# Substitutions in a nanobody directed at a bacterial DUF2288 domain-containing protein

Target sequence: MPDLRAELIANLDESEWEWLIPHVKRDAVILVTPKLNLLDVGIAIAGDKISEVQQWIDQQLLAKPSTVQLGEWNANPNKRFSTLIIQPYVLIQEIPTTSE

Starting nanobody: QVQLVESGGGLVQAGGSLRLSCAASGFDPNIFLMAWFRRAPGKEREFVAAIMLRAGSTYYADSVKGRFTISRDHAKNTVSLQMNSLRPEDTAVYYCAAQGPGPLLGGGGNEFAYWGQGTRVTVSA

Here is the predicted structure of the unmutated complex.
């Protein structure tokens, strides 16, 4: 495998919800379950591993944010997410916290 | 203002183990990613492993996946790299790095603004 993993590590970020809103409006945000490794998902998408990605979608491990989630996050625009940009998509993952 | 100091390097035989540590001082709460890179003689610096400090998620280069483990000790403000099943091709100077603002904010190994001096790991056949 070429150095795709090394290339994609450069696209990891930590973003506030406020930054993500424009990307939701263009329908580019994919919510990744905390059960999956964000970089592994990005590699599968960038590597066109259609079967693996479809399996995750079918299991609801990858999804668009729900209307309820968007409402909750709009009420807390400082909420932070792990973010991985795989053009044209923005993959996001909620950061687990013990302070909820 | 953040300073990174690596330790734990040394000489080890193939199949052996070493644990590297990276102590950070001058904490910057905006740092979210710390990583290990390595440089073998005559080669470019390459990514080894990374950890997102708040999320706890870990990432590995394919060449070390399953053999190396990156971890964080919140109490001591350190990041460690447990290296098992070492091979001669793992011989390199290992650098601890933390993300920071670069000329192009938003990614890249060259956007790691804070670097340690490195610790040498030699794996003999």

In the starting model, the site combined a hydrophobic patch on the target (Ile9, Leu12, Leu39) with an acidic strand segment (Asp13, Glu14). Binder Phe47, Ala50 and Tyr59 covered the patch, Phe32 lay against the acidic segment, and Met52 met target Ser82.

All structures and binding effects described here were predicted computationally, and none was measured. Numbering is sequential along each chain, and substituted residues always belong to the binder. Each design was compared with the incumbent, the best design up to that point.

## 1. R54I, A55H and G107I

In CDR2, Arg54 formed a salt bridge with target Glu14 while lying near target Arg80, and Ala55 touched target Ile95. Gly107 in CDR3 had no steady contact. The design came out behind in the prediction. It could not be placed reliably on the target, and no single substitution could be blamed.

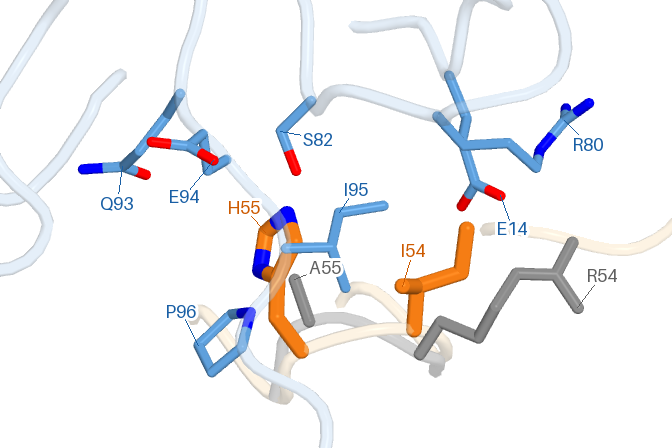
R54I and A55H are overlaid on the earlier pose near target Glu14, Arg80 and Ile95, with old side chains gray, new ones orange and target residues blue. The close-ups each come from a single predicted structure, whose polar contacts are dashed; the text goes by what most predictions agree on, which may be fewer bonds.

## 2. F32R, A50Y and Y59F

Phe32 in CDR1 rested on target Asp13 and Glu14. In CDR2, Ala50 touched target Ile9, and Tyr59 spanned target Ile9, Leu12, Asn37 and Leu39. The modelled interaction got weaker, and its geometry became uncertain. Crowding by the much larger Tyr50 was one possible cause.

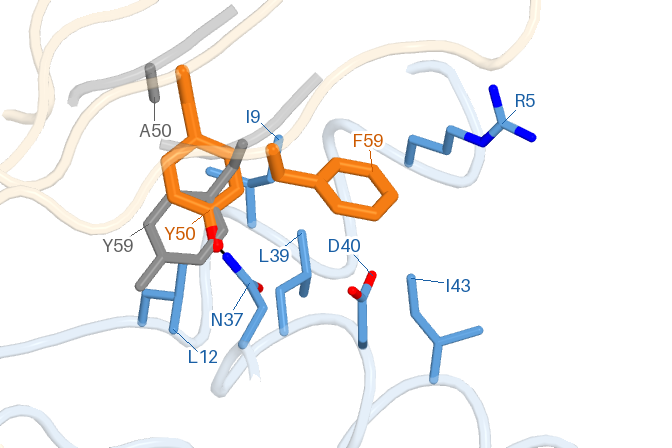
Y59F and A50Y are shown with target Ile9, Leu12, Asn37 and Leu39.

## 3. A50S

This substitution added a hydroxyl to the CDR2 methyl group facing target Ile9. It was predicted to be harmful. No dependable pose emerged, perhaps because a polar group was costly to bury against isoleucine.

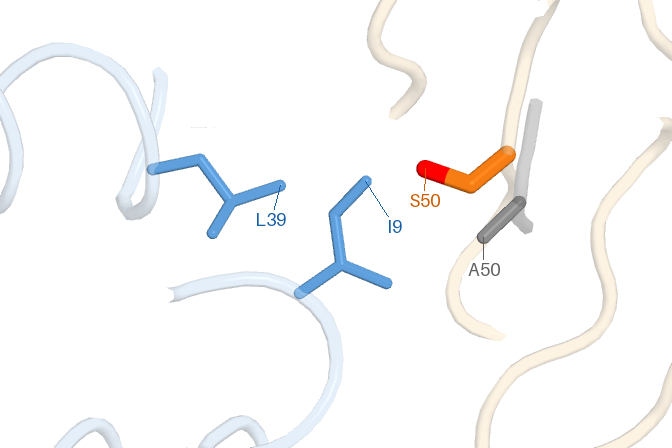
A50S is shown beside target Ile9 and Leu39.

## 4. P101R

Pro101 in CDR3 made no persistent contact with the target. The design came out ahead in the prediction and became the incumbent, carrying P101R forward. Arg101 also lacked a steady partner, so its contacts did not explain the gain. Removing proline's backbone constraint may have let the loop settle differently.

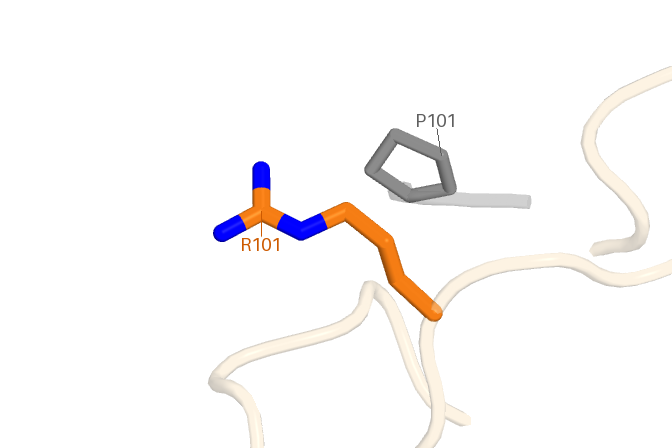
P101R is shown with the old binder overlaid on the new pose and no target residue close enough to draw.

## 5. Y59F, L105E and F112L

Tyr59 covered the hydrophobic patch, while in CDR3 Leu105 touched target Trp19 and Phe112 touched target Ile9. Together the substitutions were predicted to be harmless, but the incumbent stayed. Phe59 kept the tyrosine's contacts, Glu105 still met Trp19, and Leu112 lost Ile9. The Tyr59 hydroxyl therefore seemed dispensable.

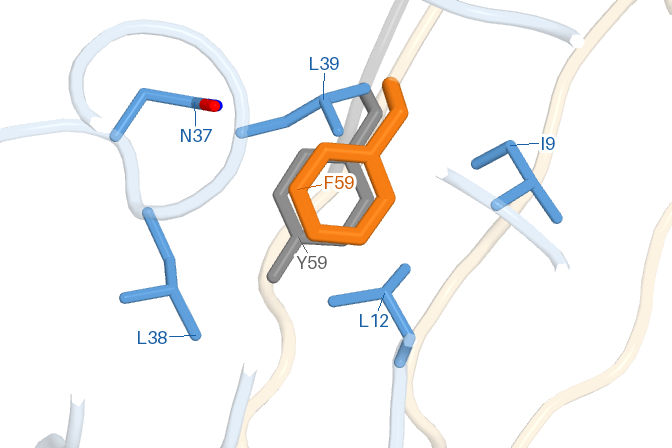
Y59F is shown against target Ile9, Leu12, Asn37 and Leu39.

## 6. E111P

Glu111 in CDR3 had no steady target partner. The modelled interaction was essentially unchanged, and the substitution was not kept. Pro111 likewise made no lasting contact, suggesting that this side chain mattered little to the interface.

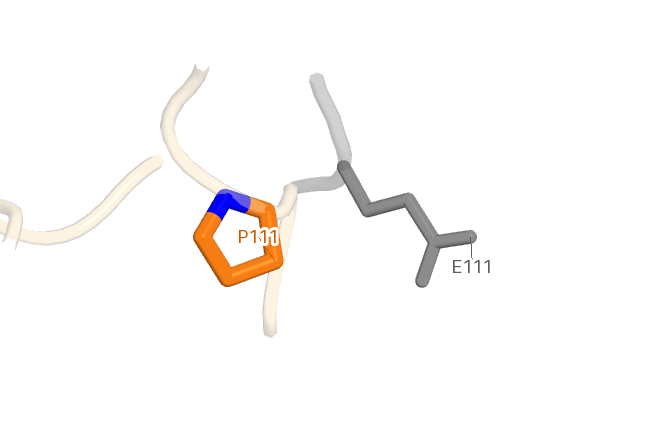
E111P is shown with the old binder superposed on the new pose and no target residue within drawing range.

## 7. L105G

Leu105 in CDR3 leaned on target Trp19. The design came out level in the prediction, leaving the incumbent in place. Gly105 gave up the contact, which had apparently contributed little.

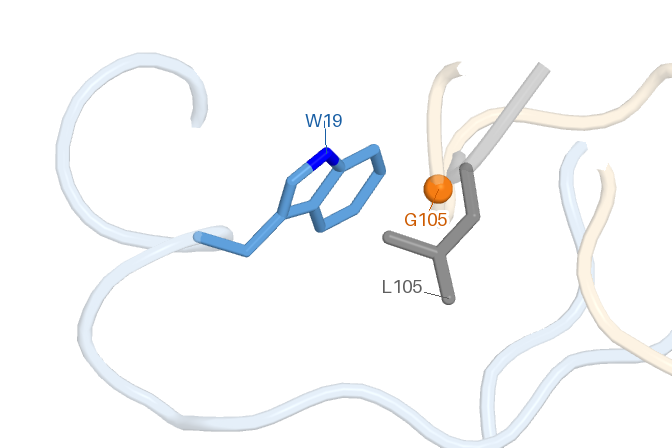
L105G is shown next to target Trp19.

## 8. M52G

Met52 in CDR2 lay against Ser82 in a target strand. The modelled interaction got much weaker, and no reliable pose remained. Glycine may have left a cavity, loosened CDR2, or both.

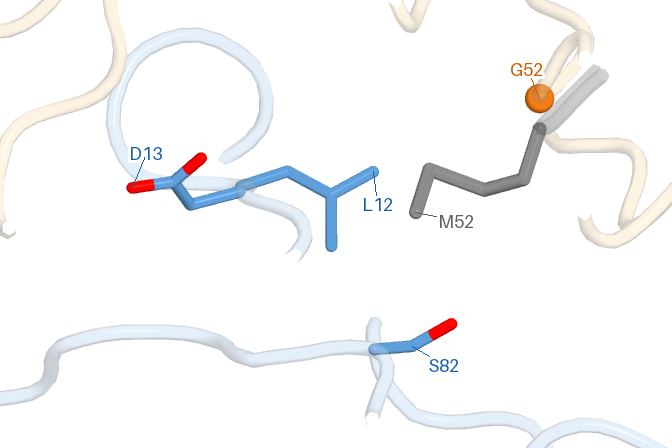
M52G is shown with target Leu12, Asp13 and Ser82.

## 9. A55I, Q99W and G102N

Ala55 touched target Ile95. In CDR3, Gln99 hydrogen-bonded to the backbone of target Ala10, and Gly102 grazed target Leu12 and Asp13. The combination was predicted to be very harmful, and the binder's placement became uncertain. Each substitution added bulk, making crowding plausible, although loss of the glutamine's hydrogen bond could also have mattered.

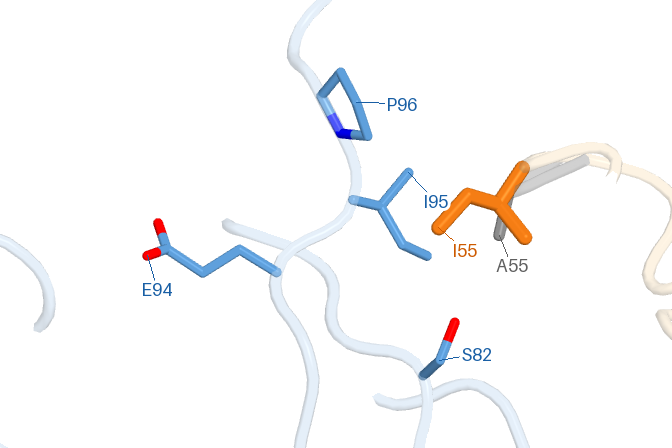
A55I is shown near target Ser82, Glu94, Ile95 and Pro96.

## 10. L104D

Leu104 in CDR3 made a backbone hydrogen bond with target Asp13 and rested on target Thr83 and Ile85. The substitution was predicted to be neutral and was not retained. Asp104 held no steady contact, so this part of the loop seemed able to disengage at little cost.

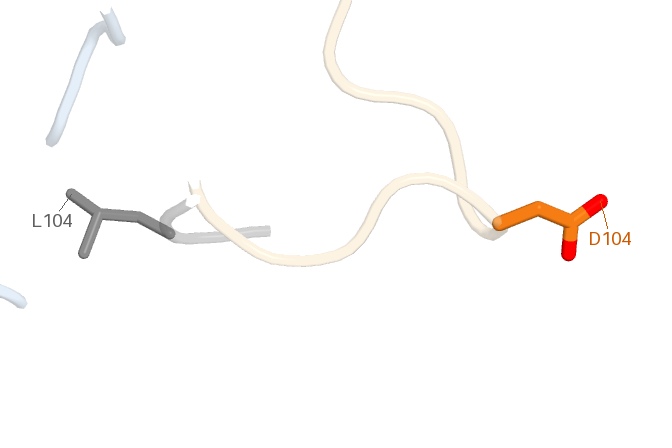
L104D is shown with the old binder aligned to the new pose and no target residue near enough to appear.

## 11. M52F, L104H and N110V

Met52 contacted target Ser82, Leu104 engaged target Asp13, Thr83 and Ile85, and Asn110 in CDR3 touched target Ala10. The design came out behind in the prediction. Phe52 reached target Leu12 as well as Ser82, His104 shifted to target Trp19, and Val110 only brushed Ala10, while binder Leu105 picked up Ile85. The rearranged CDR3 may have fitted less well, but the effects could not be separated.

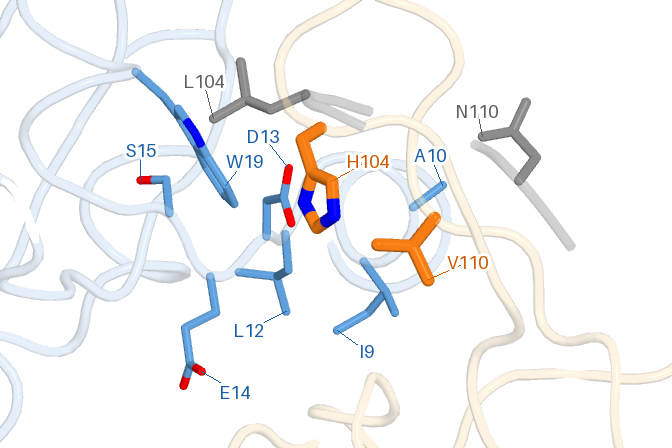
L104H and N110V are shown with target Ala10, Asp13 and Trp19.

## 12. S57T, G102S and F112S

Ser57 in CDR2 skimmed target Gln93, Gly102 lightly touched target Leu12 and Asp13, and Phe112 sat on target Ile9. The modelled interaction became far weaker, with no trustworthy pose. Since leucine at 112 was tolerated in design 5, serine's polarity or small size there, or added bulk at 57 or 102, seemed likelier causes than loss of aromaticity.

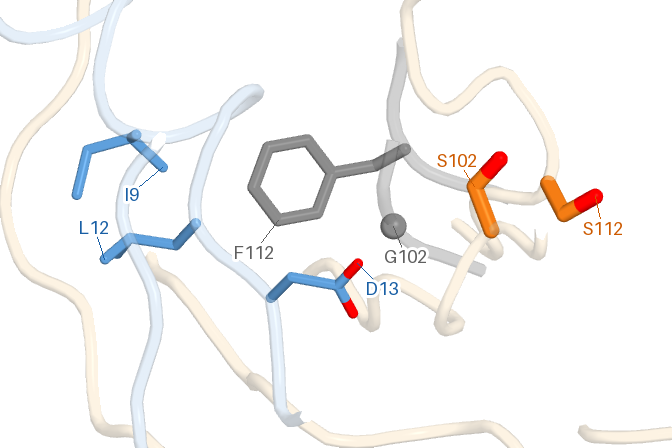
G102S and F112S are overlaid on the earlier pose beside target Ile9, Leu12 and Asp13.

## 13. Y59A

Tyr59 in CDR2 spanned target Ile9, Leu12, Asn37 and Leu39. Its truncation was predicted to be harmful. Ala59 kept only a glancing contact with Leu39, although binder Gly102 gained a backbone hydrogen bond with target Asp13. Together with design 5, this suggested that the ring's coverage of the patch was what mattered.

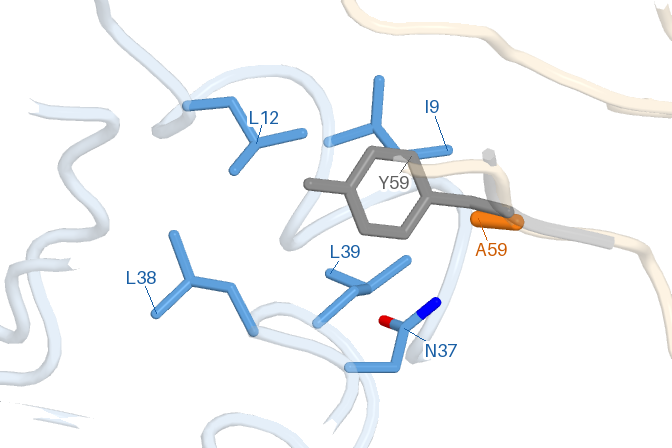
Y59A is shown with target Ile9, Leu12, Asn37 and Leu39.

## 14. M52T, S57N and L105V

Met52 and Leu105 touched target Ser82 and Trp19, respectively, and Ser57 just reached target Gln93. This design fell far behind in the prediction and had no well-defined pose. Given designs 7 and 8, the shorter, polar Thr52 was a likelier cause than Val105, though Asn57 could not be excluded.

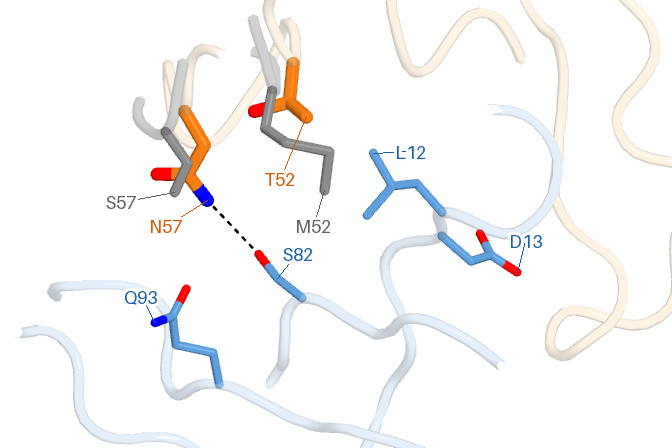
M52T and S57N are shown near target Leu12, Asp13, Ser82 and Gln93.

## 15. F32R, L105W and G109W

Phe32 lay along target Leu12, Asp13 and Glu14. In CDR3, Leu105 met target Trp19, and Gly109 grazed target Ala10 and Asn11. The set was predicted to be strongly harmful, and no new contacts could be assigned reliably. Lost ring packing at 32 or poorly accommodated tryptophans might have been responsible.

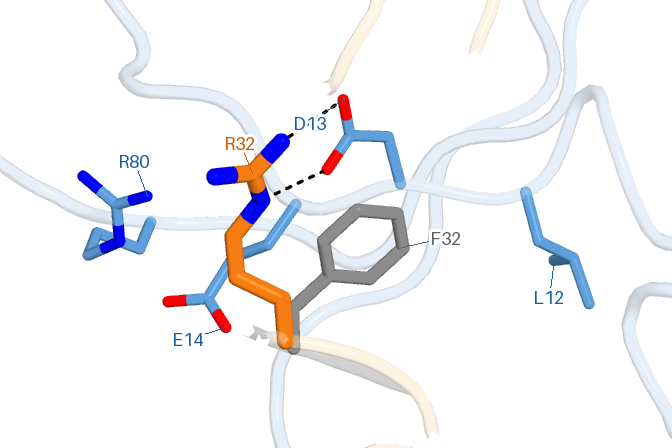
F32R is shown with target Leu12, Asp13, Glu14 and Arg80.

## 16. M52R

Arginine replaced the CDR2 methionine resting on target Ser82. The modelled interaction weakened greatly, leaving the pose unresolved. Length alone apparently did not suffice, and the position probably disfavored a buried charge despite the acidic target residues nearby.

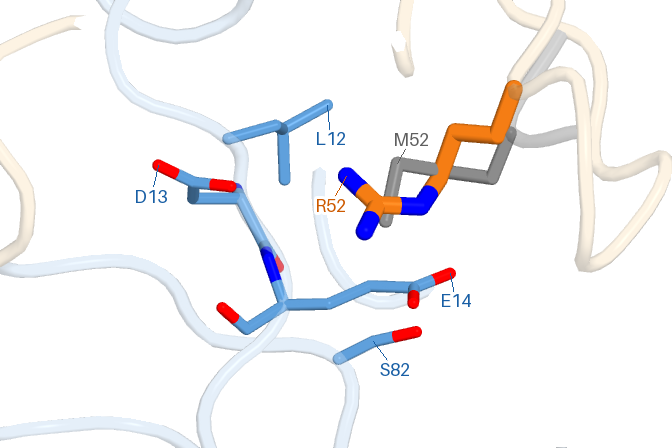
M52R is shown among target Leu12, Asp13, Glu14 and Ser82.

## 17. A50D

In the incumbent, Ala50 made only light contact with target Ile9. The design came out far behind in the prediction and could not be positioned with confidence. As with serine, a polar group seemed ill suited to this hydrophobic spot, and a carboxylate would be especially costly to strip of water.

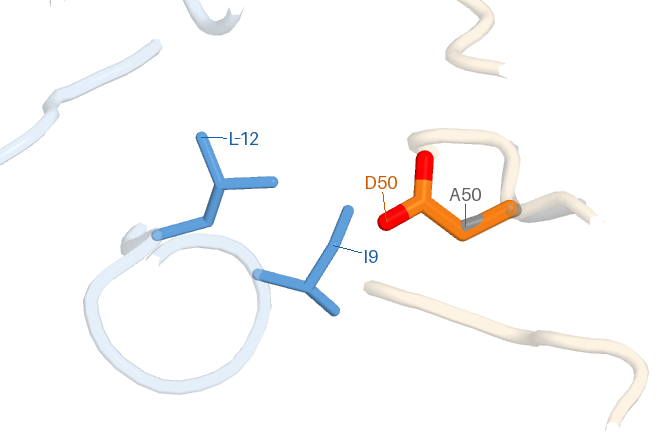
A50D is overlaid on the earlier pose next to target Ile9 and Leu12.

## 18. R54S, G100V and P103R

Arg54 paired with target Glu14 but lay near the like charge of target Arg80. In CDR3, Gly100 had no steady contact, and Pro103 rested on target Asn11, Asp13 and Ile85. The modelled interaction got much stronger, and this design became the incumbent.

Ser54 lay against target Ile95, and Val100 brushed target Asp13. Arg103 hydrogen-bonded to target Asn11 and the Ala10 backbone, made a backbone hydrogen bond with Asp13, and still touched Ile85. Binder Met52 gained target Leu12, and binder Arg101 reached target Glu14 and Glu16. New hydrogen bonds and relief of repulsion at 54 may both have contributed, but no substitution was tested alone.

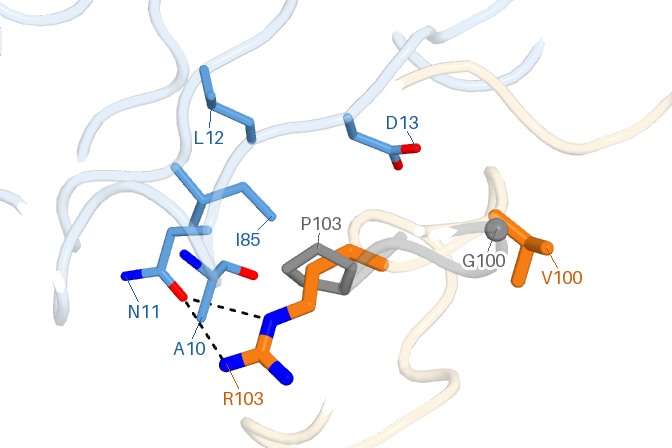
P103R and G100V are shown with target Ala10, Asn11, Asp13 and Ile85.

## What the predictions favored

Design 18 was the best overall. Carrying R54S, G100V, P101R and P103R, it came out far ahead of the start in the prediction, with a confidently modelled interface.

Final nanobody: QVQLVESGGGLVQAGGSLRLSCAASGFDPNIFLMAWFRRAPGKEREFVAAIMLSAGSTYYADSVKGRFTISRDHAKNTVSLQMNSLRPEDTAVYYCAAQVRGRLLGGGGNEFAYWGQGTRVTVSA

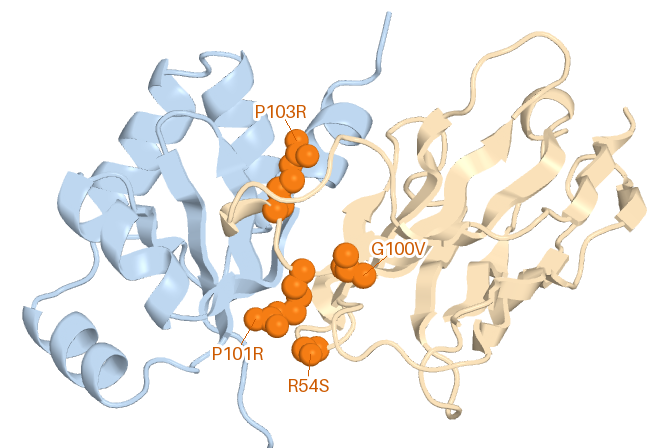
The final complex is shown with the target pale blue, the binder pale orange and side chains differing from the start as orange spheres.

The predictions favored hydrophobic coverage around target Ile9, Leu12, Leu39 and Ser82, with a small nonpolar residue at binder position 50, a sizeable nonpolar one such as methionine at 52, and an aromatic ring at 59. Binder Phe32 and Phe47 extended this surface, and Asp62 formed a salt bridge with target Arg5, although their individual contributions were not isolated.

Along the target's acidic strand, the favored binder offered Arg101, which formed a salt bridge with target Glu16 despite lying near target Arg80, and backbone hydrogen bonds from positions 102–104 to target Asp13. Ser54, Val100 and Arg103 were supported only as a set. Binder positions 104, 105 and 111 tolerated single substitutions before that set was added. The predictions argued most clearly against polar residues at 50, glycine or arginine at 52, and removal of the ring at 59.